Design review of an antibody Fv against a Streptomyces RelE family toxin

The target is a RelE family toxin from a Streptomyces type II toxin-antitoxin system, or possibly one domain of it. The site is mostly helical, a hydrophobic patch bordered by charged residues.

Target sequence: MQYTPEAERSLTRLAKADPAGIDQVLDSLNLLLRNPRPSGAHPYGPDQFRMRVGFYRVLYKIVSSKPLVIGVEHVGRTRTP

Starting Fv: VH: QVQLQESGPGLVKPSETLSLTCTVSGFSISGNKWHWVRQAPGKGLEWLGVIKGKEYTEYNTPFTSRLTISVDTSKNQFSLKLSSVTAADTAVYYCARSNYFALDHWGQGTLVTVSS VL: EIVLTQSPDFQSVTPKEKVTITCRASQSVFRFLHWYQQKPDQSPKLLIKHADELVSGIPSRFSGSGSGTDFTLTINSLEAEDAATYYCQQTHITKSTFGQGTKLEIK

Predicted structure:
Amino acid sequence: MQYTPEAERSLTRLAKADPAGIDQVLDSLNLLLRNPRPSGAHPYGPDQFRMRVGFYRVLYKIVSSKPLVIGVEHVGRTRTP
Amino acid sequence: QVQLQESGPGLVKPSETLSLTCTVSGFSISGNKWHWVRQAPGKGLEWLGVIKGKEYTEYNTPFTSRLTISVDTSKNQFSLKLSSVTAADTAVYYCARSNYFALDHWGQGTLVTVSS
Amino acid sequence: EIVLTQSPDFQSVTPKEKVTITCRASQSVFRFLHWYQQKPDQSPKLLIKHADELVSGIPSRFSGSGSGTDFTLTINSLEAEDAATYYCQQTHITKSTFGQGTKLEIK
């Protein structure tokens, strides 16, 4: 699993603010290592996908298939209270 | 208060299956992550695996062929089965809960000895 | 496969001294690093979650810092009851791991 510097900073900040929500995001990200195209992931450009986990939108790409490497490009909150 | 209690045989013969149950009280087993951790005498903590309801299980790599973790929601319990045990599996076994990453509640631990 | 390496393995310390324990991850775990205390014949007890969040009921002499790969547990003024073994744990990936432990004894 790879992260862009922006995705890493966002995960760090968001996990402090919303541990429960980011726990769910990390669970979903780890499950991509078993199935990189789950039913909830939608194409978002060449080899890019978006998935929604609670209030979060995650952009990722399949960097390689053998070995499977997932690249997380963006994690953002989609709603405000 | 959330309480976790391990139960099962304290003595297991080599090559047999180690079987433990963790009984959870004060909290529903649904919606949380439930872990098994062990500690060989005089050694450090070793994470064995986790179950999150029906969503997933995950095992520490050396145990993927021998370890099964399961949940029984009707009894509010989760369990561990470790097959083909050897003396190296002698340890104190802990069950634990995680809520948002950290293991914030632990059972008291139960010693399991693998001996002829 | 995230390996956590603690330092030191063992330290003999005098009461009221400041104690620092380090945990180094083989790859970034962001802030998903937690600290536990284990006294002899007892279950581990959570001290610090998310690198620096003190758990309710834990004395304020305990603190944590760090992110990424390098983390520190600090006991600002050691008390006799703090003699124990301390473990770090990462939960960044589902396959969690513990450090090897740091044993503190009172001189």

Binder residues carry the prefix H: or L: for the heavy or light chain, and target residues carry none. Numbering runs sequentially along each chain, not by an antibody scheme. All structures and effects on binding described here come from computation rather than experiment.

The patch includes Leu11, Ala15, Pro19, Ile22 and Leu26, with acidic Glu8, Asp23 and Asp27 and basic Lys16 and Arg34 around it. Each round mutates the template, the best design so far.

Round 1. H:Y100R replaces a tyrosine resting on Pro19 and Ala20, and L:R31S removes an arginine that lies against Thr12, near the like-charged Lys16. The pair is strongly disfavored by the calculation. H:Arg100 keeps only Pro19, and L:Ser31 grazes Thr12. Lost packing may outweigh any relief of charge repulsion.

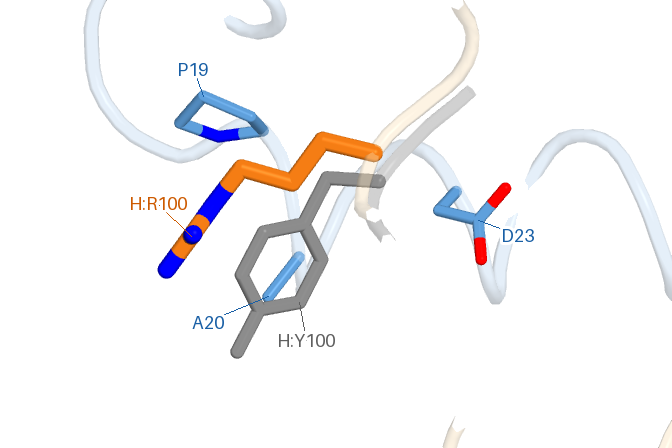
H:Y100R beside Pro19, Ala20 and Asp23, with the old side chain gray, the new one orange and target residues blue. These views use one predicted model apiece and draw its polar contacts as dashes; a bond that most other predictions lack is treated as absent in the text.

Round 2. L:F30I changes the ring that covers Tyr3, Glu8 and Leu11, while L:T94S trims a threonine lying against Asn30. The prediction is about level, so the template stays. L:Ile30 keeps those neighbors and adds Thr12, and L:Ser94 holds Asn30 with an added backbone hydrogen bond. Both positions appear to tolerate a smaller side chain of similar character.

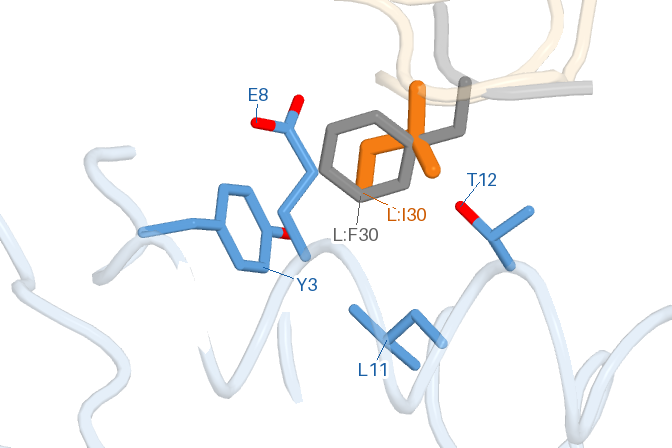
L:F30I with Tyr3, Glu8, Leu11 and Thr12.

Round 3. L:S28G, L:R31T, L:D52N and L:T94G alter, respectively, a hydrogen bond to Glu8, packing against Thr12, a salt bridge to Lys16 and packing against Asn30. The variant comes out behind in the prediction. L:Gly28 loses contact, L:Thr31 and L:Asn52 only brush their partners, and L:Gly94 holds Asn30 by a backbone hydrogen bond. The H:Tyr56 hydrogen bond to Asp27 also goes. The lost polar contacts are a plausible cause.

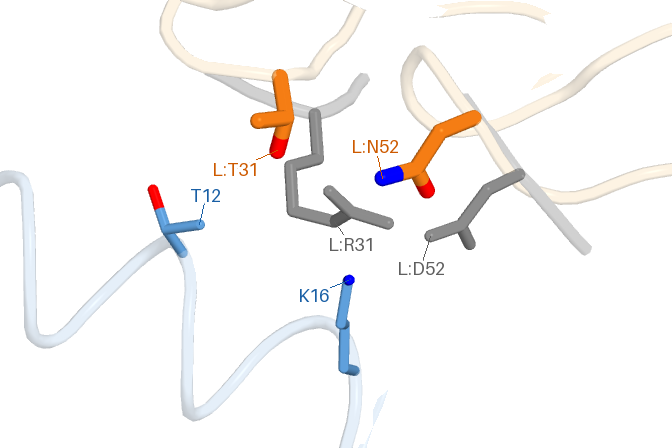
L:R31T and L:D52N near Thr12 and Lys16.

Round 4. H:K52E reverses the charge paired with Asp27, and H:F101Y adds a hydroxyl to the ring on Pro19, Ile22, Asp23 and Leu26. With them come L:F32M, at the contact with Ala15 and Leu26, and L:T94Q, at Asn30. The calculation disfavors the set heavily. No reliable pose emerges, so new contacts cannot be read, although a glutamate facing Asp27 would be expected to repel it.

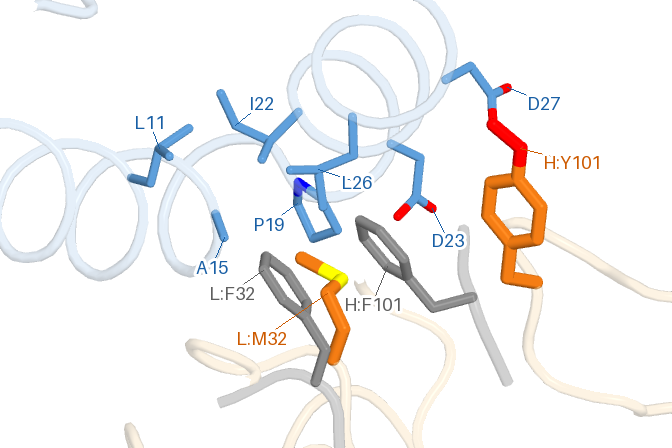
H:F101Y and L:F32M with target residues including Ala15, Ile22, Asp23 and Leu26.

Round 5. L:E53Y and L:I93S change residues that only skim Lys16 and Asn30, respectively. This design falls far behind in the prediction. Its placement on the target is uncertain, and the slight original contacts do not explain the drop.

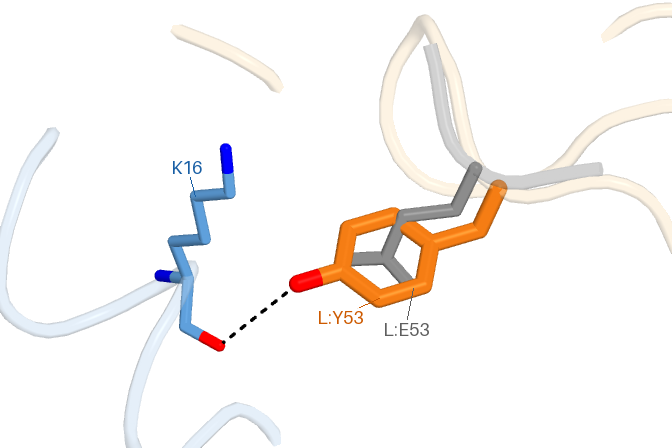
L:E53Y beside Lys16.

Round 6. H:Y56I replaces a tyrosine that hydrogen-bonds to Asp27 and leans on it and Leu31. L:H92W enlarges a histidine that both packs against and hydrogen-bonds to Tyr3. Together they are disfavored by a wide margin in the calculation. Without a dependable pose, crowding of Tyr3 by the tryptophan and loss of the H:Tyr56 contacts remain only possibilities.

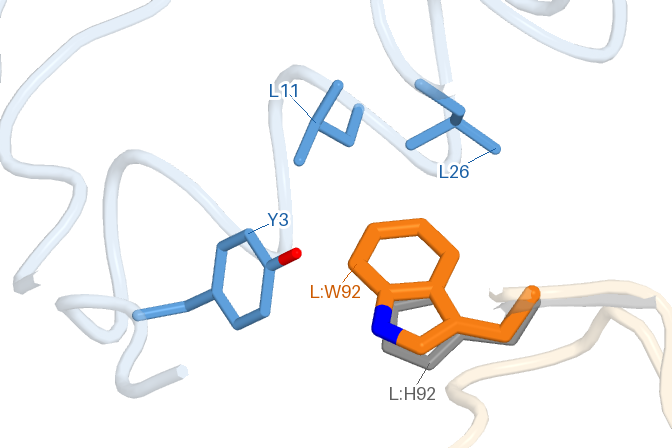
L:H92W with Tyr3, Leu11 and Leu26.

Round 7. H:N32Y, at a position without stable target contact, joins L:F30I, at Tyr3, Glu8 and Leu11, L:R31A, at Thr12 near Lys16, and L:E53D, at the fringe of Lys16. The calculation favors the combination, and all four mutations enter the template. L:Ile30 covers Tyr3 and Glu8, L:Ala31 grazes Thr12, and the other two make no lasting contact. Removing positive charge near Lys16 may help, but rounds 1 and 3 also remove it, so that alone does not ensure a gain.

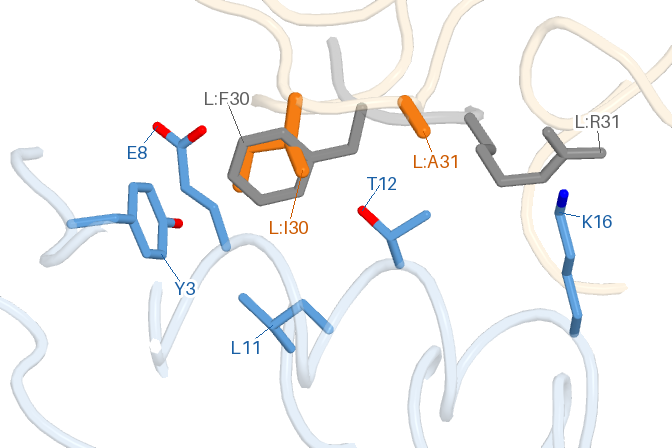
L:F30I and L:R31A with Tyr3, Glu8, Leu11, Thr12 and Lys16.

Round 8. H:Y56T removes the ring hydrogen-bonded to Asp27, and H:Y100N the ring on Pro19 and Ala20. H:F101Y modifies the one on Ile22, Asp23 and Leu26, while L:D52E lengthens the partner of Lys16. In the prediction, the result trails the template. L:Glu52 keeps the salt bridge, but H:Thr56 loses contact, H:Asn100 shifts to Asp23, and H:Tyr101 trades its packing for a hydrogen bond to Asp27. Polar contacts seem a poor substitute for covering the hydrophobic patch.

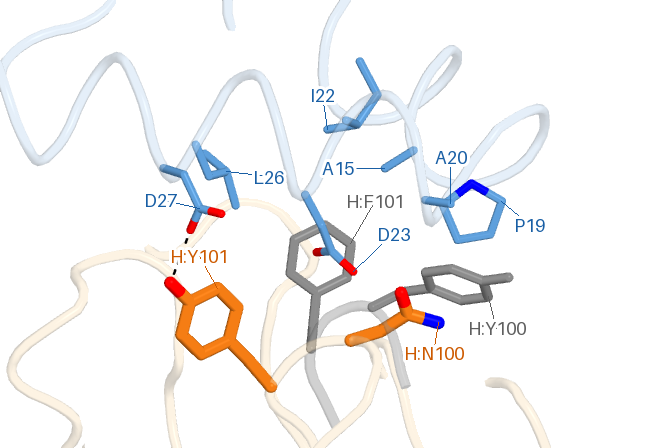
H:F101Y and H:Y100N with target residues including Pro19, Ala20, Asp23 and Asp27.

Round 9. L:F32R puts a charge in place of the ring on Ala15, Ile22 and Leu26, and L:I93Q changes a marginal neighbor of Asn30. The calculation sharply disfavors this pair. L:Arg32 forms a salt bridge with Asp23 but retains only Leu26 from the patch, and L:Gln93 has no stable contact. H:Phe101 also loses Ile22, and L:Thr94 its backbone hydrogen bond to Asn30. The new bridge apparently cannot repay the lost nonpolar packing.

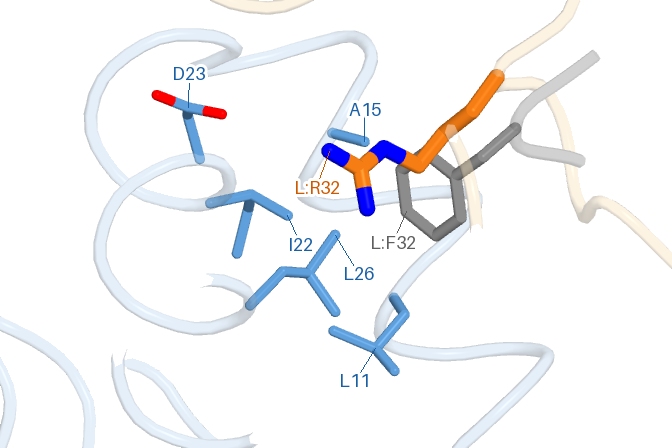
L:F32R among Leu11, Ala15, Ile22, Asp23 and Leu26.

Round 10. H:F101I and L:F32M replace the two rings that share Ile22 and Leu26 with nonaromatic hydrophobic residues. The variant comes out behind in the prediction. H:Ile101 meets only Asp23, while L:Met32 keeps Ala15 and Leu26. Neither reaches Ile22, suggesting that size and shape matter here as well as hydrophobicity.

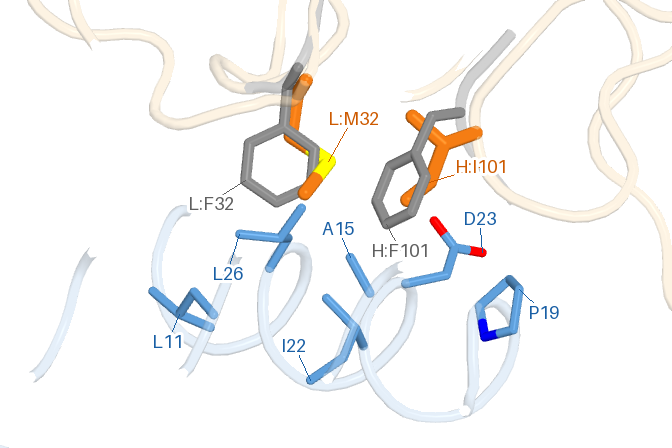
L:F32M and H:F101I with target residues including Ala15, Ile22, Asp23 and Leu26.

Round 11. H:K33N replaces the lysine bridging Asp23 and Asp27, and L:F32V shrinks the side chain on Ala15, Ile22 and Leu26. H:T57W and L:S28R change residues that now only brush Arg34 and Glu8. The prediction puts this design far behind. L:Arg28 gains a salt bridge to Glu8 and H:Lys52 one to Asp23, but H:Asn33 manages just a hydrogen bond to Asp23, L:Val32 scarcely reaches Ala15, and H:Trp57 finds no partner. Contacts with Tyr3, Asp27 and Asn30 lapse elsewhere. Losses at the center probably outweigh the new bridges.

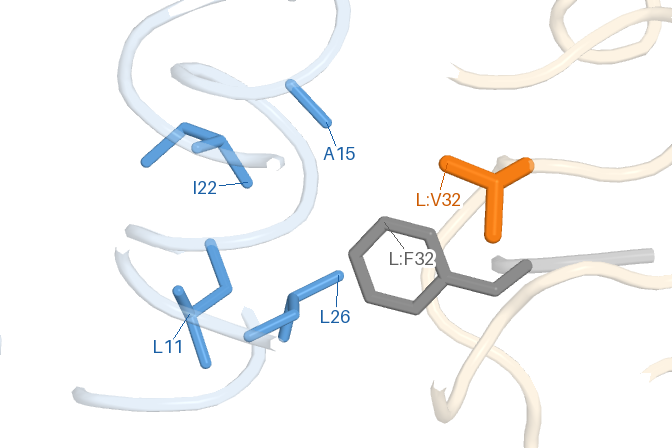
L:F32V with Leu11, Ala15, Ile22 and Leu26.

Round 12. H:Y100F alters the ring on Pro19 and Ala20, and L:I30Y the residue on Tyr3 and Glu8. L:A31S and L:T91I change light contacts with Thr12 and Leu26. These mutations are strongly disfavored by the calculation. Both new rings keep the existing partners, L:Ser31 skims Thr12 and Lys16, and L:Ile91 loses contact. L:Phe32 leaves Ile22 and L:His92 leaves Tyr3, while L:Ile93 picks up Met1 and Tyr3. The added bulk may rearrange the light-chain loops.

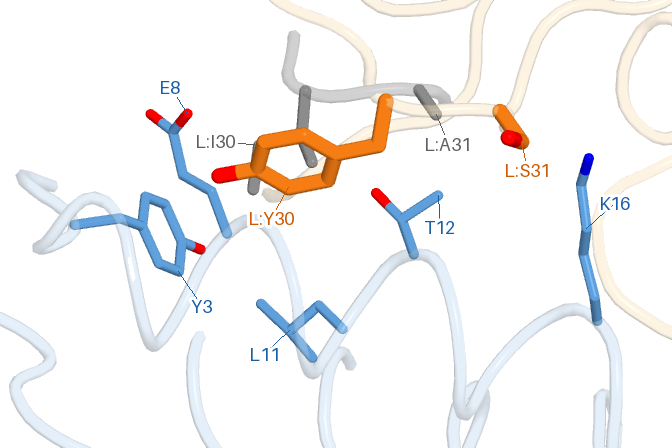
L:I30Y and L:A31S near Tyr3, Glu8, Leu11, Thr12 and Lys16.

Round 13. H:E58K reverses the charge paired with Arg34, and H:F101G deletes the ring on Ile22, Asp23 and Leu26. L:T91V changes a faint neighbor of Leu26, and L:T94H a residue held against Asn30 by packing and a backbone hydrogen bond. The calculation disfavors the set. H:Lys58 and L:His94 merely graze Asn30, H:Gly101 hardly meets Asp23, and L:Val91 has no stable contact. The missing salt bridge and packing could both contribute.

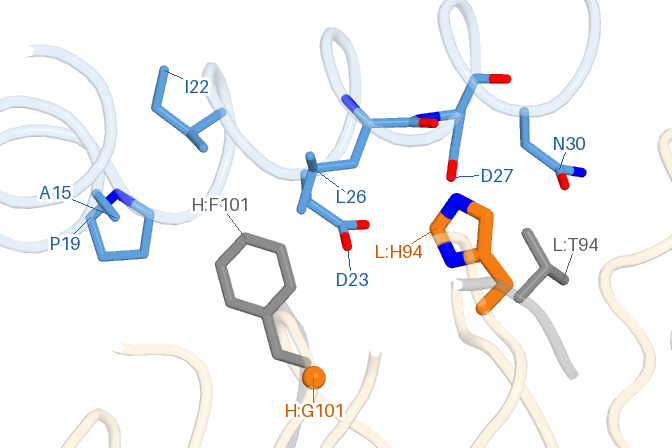
H:F101G and L:T94H with target residues including Ile22, Asp23, Leu26 and Asn30.

Round 14. L:H92L replaces the histidine that lies against and hydrogen-bonds to Tyr3, and L:T94A shortens the threonine against Asn30. Both old residues also make backbone hydrogen bonds to Asn30. The pair comes out ahead in the prediction and is carried forward. L:Leu92 retains only the Tyr3 packing, L:Ala94 preserves the threonine's contacts, and H:Tyr56 releases Asp27. A nonpolar neighbor may suit the Tyr3 ring, but the contacts do not clearly explain the gain.

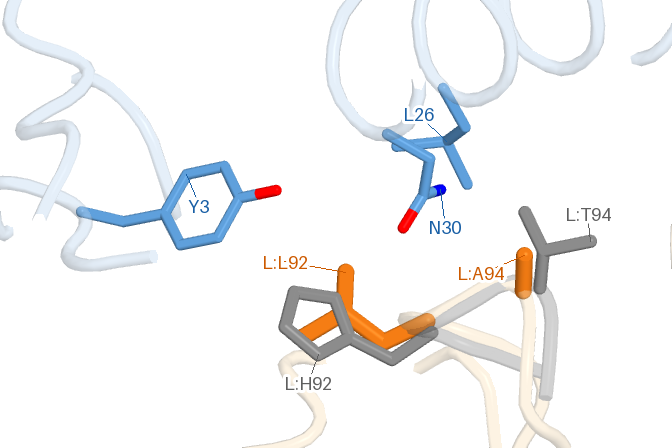
L:H92L and L:T94A with Tyr3, Leu26 and Asn30.

Round 15. H:I29V changes a residue without steady target contact, L:T91S and L:I93S shrink marginal neighbors of Leu26 and Asn30, and L:A94S adds a hydroxyl against Asn30. Favored by the calculation, this variant becomes the template. The mutated positions keep much the same contacts, although L:Ser94 lacks the backbone hydrogen bond. Smaller residues may let the third light-chain loop settle, which the contacts cannot confirm. The presence of L:I93S here hints that L:E53Y is the liability in round 5, though the backgrounds differ.

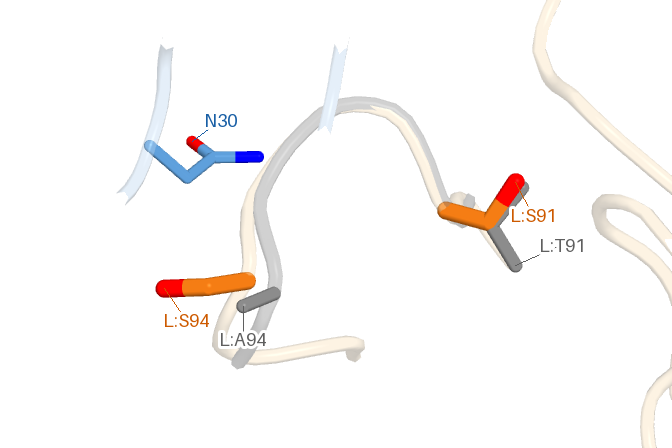
L:A94S and L:T91S, shown with Asn30.

The round 15 design is the best overall and comes out far ahead of the start in the prediction, with a confidently modelled interface. It carries H:I29V, H:N32Y, L:F30I, L:R31A, L:E53D, L:T91S, L:H92L, L:I93S and L:T94S.

Final Fv: VH: QVQLQESGPGLVKPSETLSLTCTVSGFSVSGYKWHWVRQAPGKGLEWLGVIKGKEYTEYNTPFTSRLTISVDTSKNQFSLKLSSVTAADTAVYYCARSNYFALDHWGQGTLVTVSS VL: EIVLTQSPDFQSVTPKEKVTITCRASQSVIAFLHWYQQKPDQSPKLLIKHADDLVSGIPSRFSGSGSGTDFTLTINSLEAEDAATYYCQQSLSSKSTFGQGTKLEIK

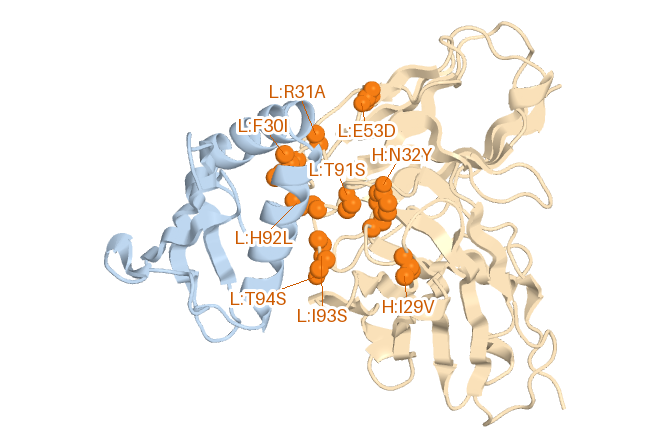
The final complex, with the target pale blue, the binder pale orange and side chains that differ from the start as orange spheres.

No mutation is tested alone, so preferences at single positions are inferences. The predictions favor an aromatic center, with H:Phe101 and L:Phe32 over Ala15, Ile22 and Leu26, and H:Tyr100 over Pro19 and Ala20. Around it they favor complementary charges: H:Lys33 against Asp23 and Asp27, H:Lys52 against Asp27, H:Glu58 against Arg34 and L:Asp52 against Lys16. H:Tyr56 on Leu31, L:His50 on Thr12, Ala15 and Lys16, and the L:Ser28 hydrogen bond to Glu8 fill out the rim.

Near Tyr3, the favored designs use aliphatic L:Ile30 and L:Leu92, with small residues at light-chain positions 31, 91, 93 and 94. The predictions argue against shrinking the central rings or making them polar, neutralizing or reversing the paired charges, and adding bulk to the third light-chain loop.